Researcher: The target is a DUF4440 domain-containing protein from Hyellaceae: MKISDEDFNELKDLEEKLWKAETRFDKNWMNKVLSSDFFEIGRSGKTYTREMTICCEPSEIPADLPLSNFKVSLIREDIAQVTYISSVNYQDGLEKGLRSSLWSKQSGEWKLEFHQGTPLYSAE

The starting nanobody, numbered sequentially along its chain: EVQLQASGGGLVQAGGSLRLSCAASRSIDDDDSFGWYRQAPGKQRELVASIRETSIINYPDSVKGRFAISRDNAENTVYLQMNSLKPEDTAVYYCNTNYKDYFLFWGQGTQVTVSS

Backbone model:
Amino acid sequence: MKISDEDFNELKDLEEKLWKAETRFDKNWMNKVLSSDFFEIGRSGKTYTREMTICCEPSEIPADLPLSNFKVSLIREDIAQVTYISSVNYQDGLEKGLRSSLWSKQSGEWKLEFHQGTPLYSAE
Amino acid sequence: EVQLQASGGGLVQAGGSLRLSCAASRSIDDDDSFGWYRQAPGKQRELVASIRETSIINYPDSVKGRFAISRDNAENTVYLQMNSLKPEDTAVYYCNTNYKDYFLFWGQGTQVTVSS
């Protein structure tokens, strides 16, 4: 099933806005984008609820944009799997991660259902 | 919101030791990474220790072997043990976190003064 250019660009824009401080810390925007049952899984295997993910205090998000290897796979007309590589500037260097997001289109709007990040460490 | 407060600074003679604490206002876990930094007057802020997960720990050569970072998730606290202190270690010490694997927050600092 092939995604339209419009949906691809919309999903890319939405996902990248999750990595920008001005949108990520906008509670009104986050409440519109996250589905009611949203949850995510952190690198430790801990589950984070929708409320735990919504953050009220502005901070830096030391990540590189645009997102690398951004891919969208339509599972169904209204269900998209998004995958990409994140690059985050930690205290001791740049860390890349593999990211997977599940989006559903509800009443003409894409909502984020699930996110998971897996750290990618370089071997030495 | 995550608030970080560094404490435990003070005046100590060269060769002495201090233990700094960085208390977080929210629960911390292995998804949260931490760094200790210092800044002397007129100098750039520099990293002196970092910890990710349980065991990914880094130090610059200037403090390696003298400083040790550790975390106690049950107490929401990160520590910096500073041994064999030198006058060159005099600075304001800060902690920061990449909270939840990516949000960068800085704490208020604590003064360390090492007299000769």

Modeller: All structures here, and all judgments of whether binding rises, falls or holds, are computed rather than measured.

Researcher: After F34S in the binder's CDR1, how well does it bind?

Modeller: Probably less well than before. F34 only grazes the target's Q91, yet with serine the complex cannot be modelled reliably. So small a contact doesn't explain the loss. The starting design remains the incumbent.

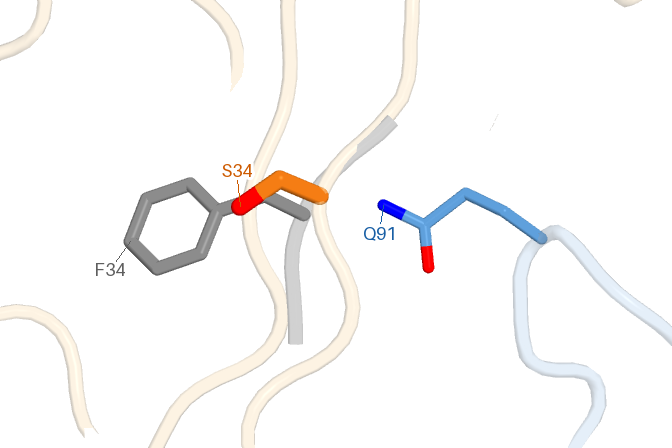
F34S beside target Q91, with the old side chain gray, the new one orange and target residues blue. In every panel, a dashed line is a polar contact in that particular model; a bond that most other predictions lack is treated as absent in the text.

Researcher: Does the mutant with D31L in CDR1 and N98F in CDR3 show enhanced affinity?

Modeller: Yes, greatly enhanced in the prediction, and it becomes the incumbent. D31 hydrogen-bonds to the target's R43, S44 and Y48, whereas leucine merely brushes K46, which now forms a salt bridge with binder D32. At 98, asparagine rests on target Y90, while phenylalanine also reaches P62 and Q91. Covering that largely nonpolar patch may help, but neither edit can be credited alone.

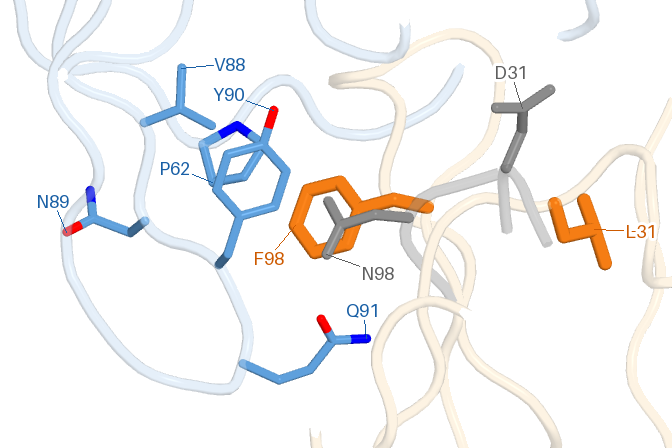
D31L and N98F with target P62, Y90 and Q91, the old binder laid onto the new pose.

Researcher: Is L104W in CDR3 worth it?

Modeller: Probably not; binding is predicted to fall sharply. L104 lies against the target's E60 and P62, with a backbone-to-backbone hydrogen bond to E60. Tryptophan leaves no dependable pose, perhaps because its double ring does not fit there.

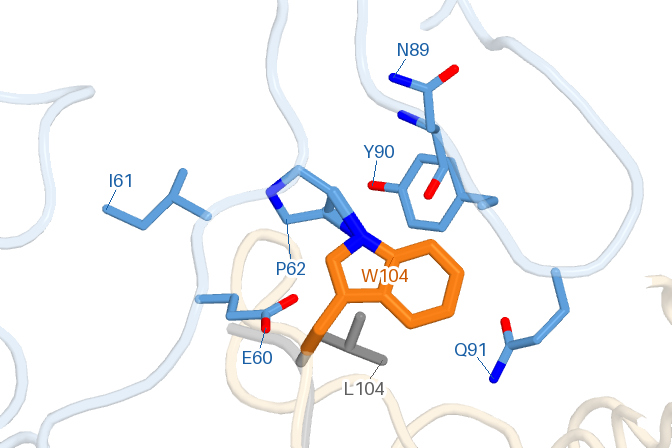
L104W near target E60, I61 and P62.

Researcher: How should L31V with L104F rank against the incumbent?

Modeller: Far below it in predicted binding. Valine, like leucine, scarcely meets target K46. F104 keeps the backbone bond to target E60 but shifts its packing toward Y90 and Q91, and binder D101 loses its backbone bond to Y90. The ring may crowd its neighbours, though the edits aren't separated.

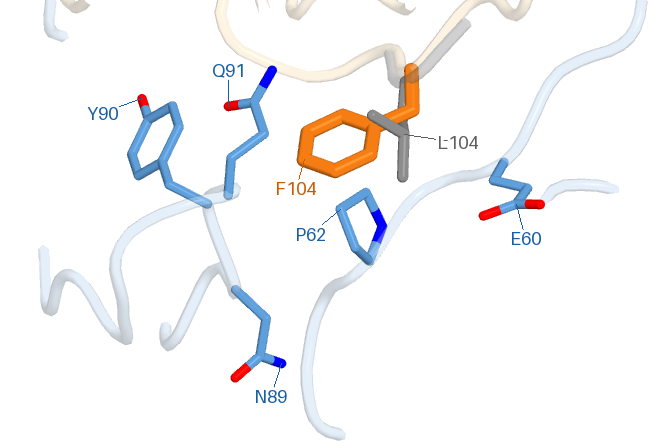
L104F among target E60, P62, Y90 and Q91.

Researcher: Give a verdict on S33Y in CDR1: tighter, looser or the same?

Modeller: Much looser, by prediction. S33 hydrogen-bonds to the target's Q91, and the mutant has no trustworthy placement. Tyrosine also offers a hydroxyl, but on a long ring that probably overshoots this partner.

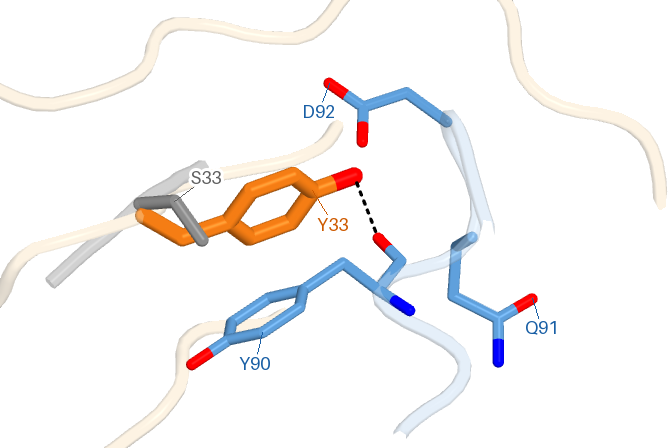
S33Y beside target Y90, Q91 and D92.

Researcher: How well does the binder do after N96L in CDR3?

Modeller: Probably far less well. N96 also hydrogen-bonds to target Q91. Leucine is similar in size and still touches it, but its side chain cannot make that bond. Even with a new backbone bond from binder F34, the glutamine seems to need a polar partner here.

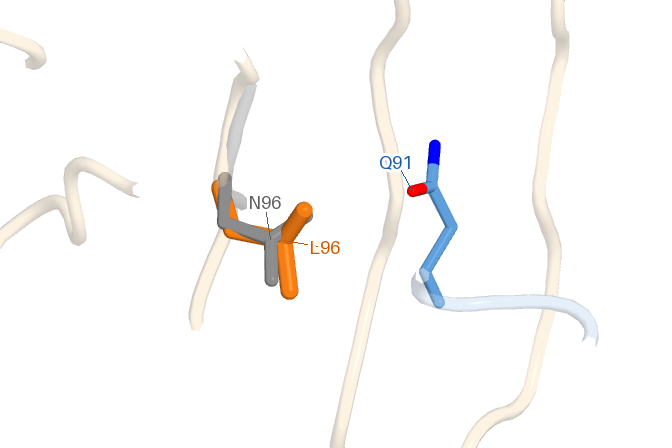
N96L next to target Q91.

Researcher: Do F34Y and F98T together enhance affinity?

Modeller: No, predicted affinity is diminished. Position 34 stays at the fringe of target Q91, while threonine at 98 keeps Y90 but gives up P62 and Q91. Binder R26 and D30 gain salt bridges, evidently without compensating. This fits a useful role for the ring at 98, though F34Y may contribute.

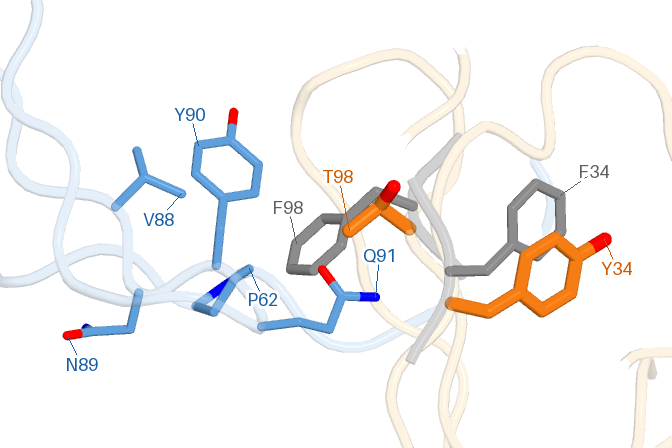
F98T and F34Y with target P62, Y90 and Q91.

Researcher: What about D101P in CDR3, is that worthwhile?

Modeller: Probably not; a steep drop in binding is expected. D101 sits against the target's G42 and R43 and hydrogen-bonds to R43, S44 and Y90. With proline, no convincing complex emerges. It lacks both the carboxylate and the backbone NH, and may also bend the loop.

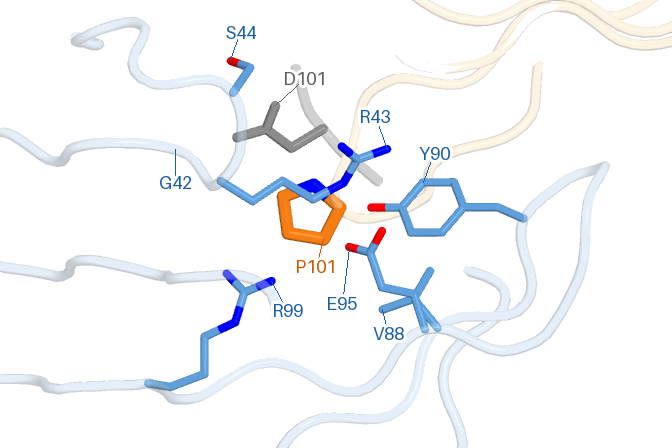
D101P near target G42, R43, S44 and Y90, the mutant laid onto the earlier pose.

Researcher: Where does S50D in CDR2 rank?

Modeller: Far below the incumbent in modelled binding, with its position on the target uncertain. S50 lightly touches target Q91 and D92. Aspartate would put a negative charge near D92, so repulsion is a plausible cause.

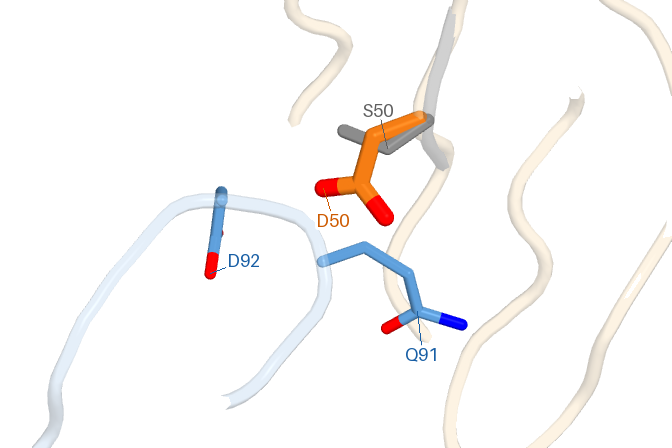
S50D by target Q91 and D92, the mutant laid onto the earlier pose.

Researcher: And your verdict on G35L in CDR1?

Modeller: Predicted to be much looser. G35 is just within reach of target Q91, and the leucine mutant finds no reliable fit. Having no side chain, glycine may leave the room that the glutamine needs.

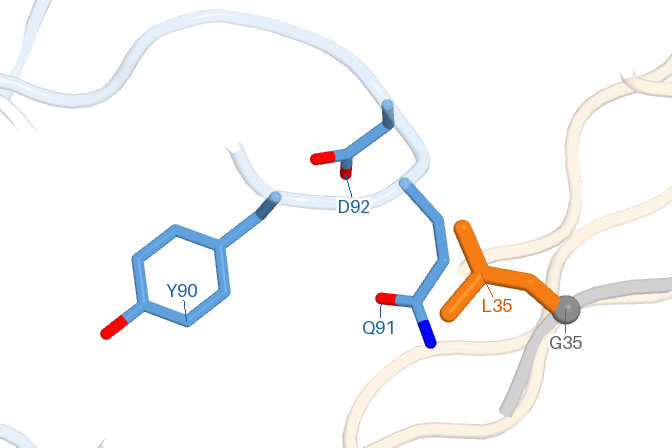
G35L by target Y90, Q91 and D92, the mutant laid onto the earlier pose.

Researcher: How is binding after R52N in CDR2 plus Y102L in CDR3?

Modeller: Probably far weaker, and no pose can be trusted. R52 forms salt bridges with the target's D92 and E95, while Y102 packs against W19 and I61 and hydrogen-bonds to E40. The edits remove a complementary charge and a hydroxyl-bearing ring, and either could be responsible.

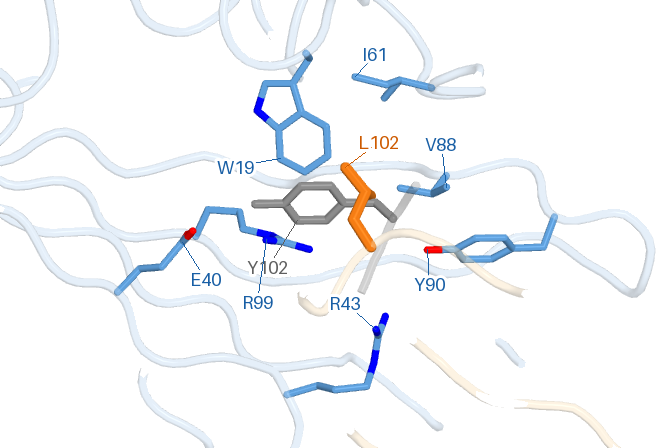
Y102L near target W19, E40 and I61.

Researcher: Does D29S in CDR1 with L104I improve affinity?

Modeller: No, computed affinity is greatly diminished. D29 hardly contacts target K46. Serine gains a backbone bond to it, but binder D32 loses its salt bridge there. I104 keeps leucine's contacts and adds a backbone bond to target S59.

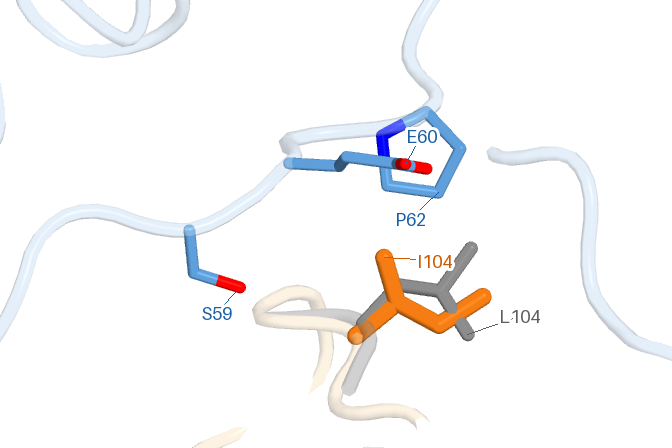
L104I, in the double mutant, with target S59, E60 and P62.

Researcher: Is L104I worth it alone?

Modeller: Probably not; binding is still predicted to fall, though less, suggesting that D29S adds harm in the pair. Isoleucine again retains target E60 and P62 and gains S59, so these contacts don't explain the decline. With tryptophan and phenylalanine also faring poorly, the site may favor leucine's particular shape.

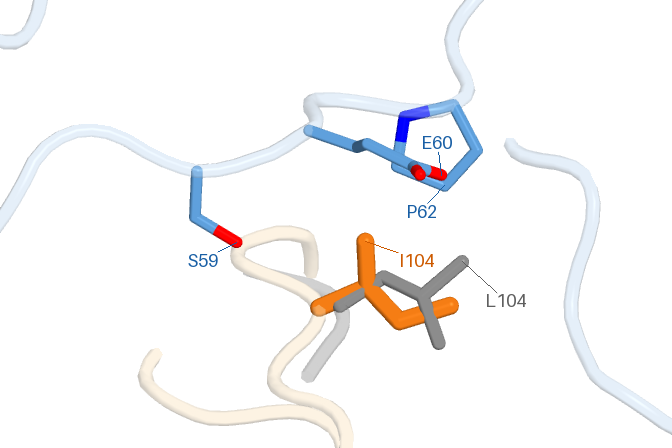
L104I alone with target S59, E60 and P62.

Researcher: How should F103L in CDR3 rank?

Modeller: Far above the incumbent in predicted binding, so it takes over. Leucine keeps phenylalanine's packing on the target's R24, F25 and I61, giving up C56. Binder Y99 now meets target C55 and hydrogen-bonds to the M52 backbone in place of binder K100. A smaller hydrophobic side chain may let the loop settle better.

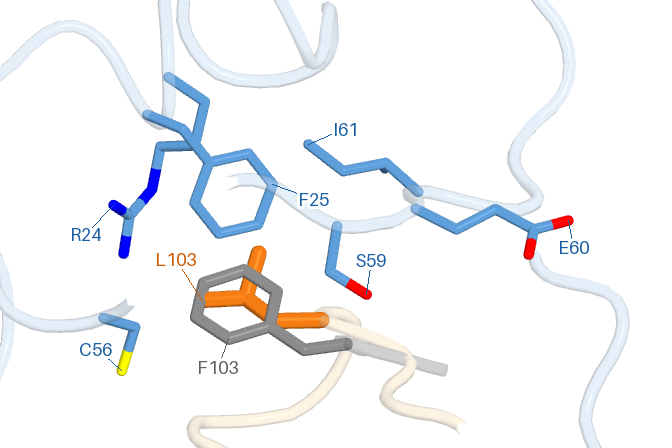
F103L among target R24, F25, C56 and I61.

Researcher: Tighter, looser or the same for S55G in CDR2?

Modeller: Tighter, the model predicts, making this the incumbent. Neither residue has a steady target contact. Nearby, however, binder E53 gains a salt bridge to target R43 and packs on S44, and binder N58 meets D92. Glycine's backbone freedom may help CDR2 adjust.

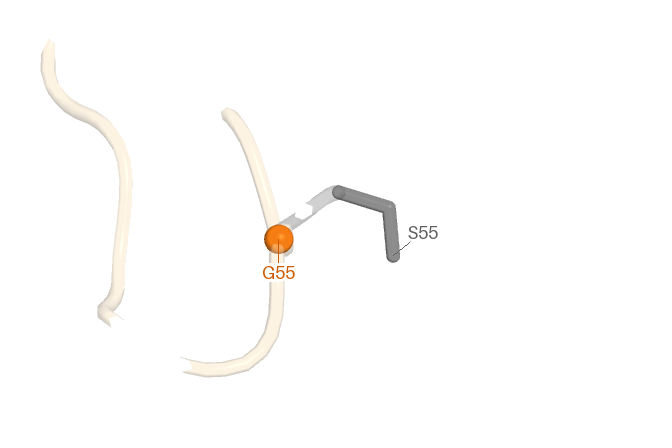
S55G, with no target residue close enough to be drawn.

Researcher: After F34Q, how well does it bind?

Modeller: Probably about as well as before, so the incumbent stays. Glutamine skims target Q91 just as phenylalanine does, and binder N58 loses its packing on D92. An aromatic ring seems dispensable at 34, despite the serine result.

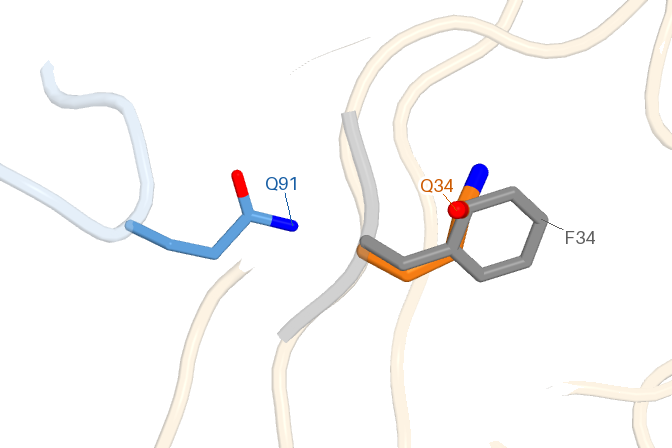
F34Q beside target Q91.

Researcher: Which design is best overall?

Modeller: The one carrying D31L, N98F, F103L and S55G, with a confidently modelled interface and far better predicted binding than the start: EVQLQASGGGLVQAGGSLRLSCAASRSIDDLDSFGWYRQAPGKQRELVASIRETGIINYPDSVKGRFAISRDNAENTVYLQMNSLKPEDTAVYYCNTFYKDYLLFWGQGTQVTVSS

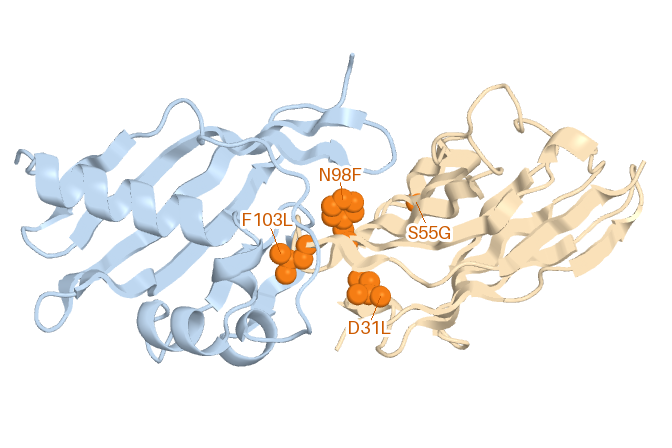
The whole final complex, target pale blue and binder pale orange, with side chains that differ from the start as orange spheres.

Researcher: What does this target want from a binder?

Modeller: The predictions favor a CDR3 with well-fitted hydrophobic side chains: L103 on the target's R24, F25 and I61, and L104 on E60 and P62. Designs keeping F98 over target P62 and Y90, and Y102 against W19, also fare better, though those positions change only in paired edits.

Around target Q91, the predictions favor small polar partners, binder S33 and N96, with glycine at 35 and an uncharged serine at 50. The best design also pairs charges: binder D32 with target K46, R52 with D92 and E95, E53 with R43, K100 with E40, and D101 with R99. Glycine at binder 55 appears to help indirectly.

The models argue against bulk at binder 33 or 35, serine at 34, an acid at 50, leucine at 96, proline at 101, and aromatic rings or isoleucine at 104.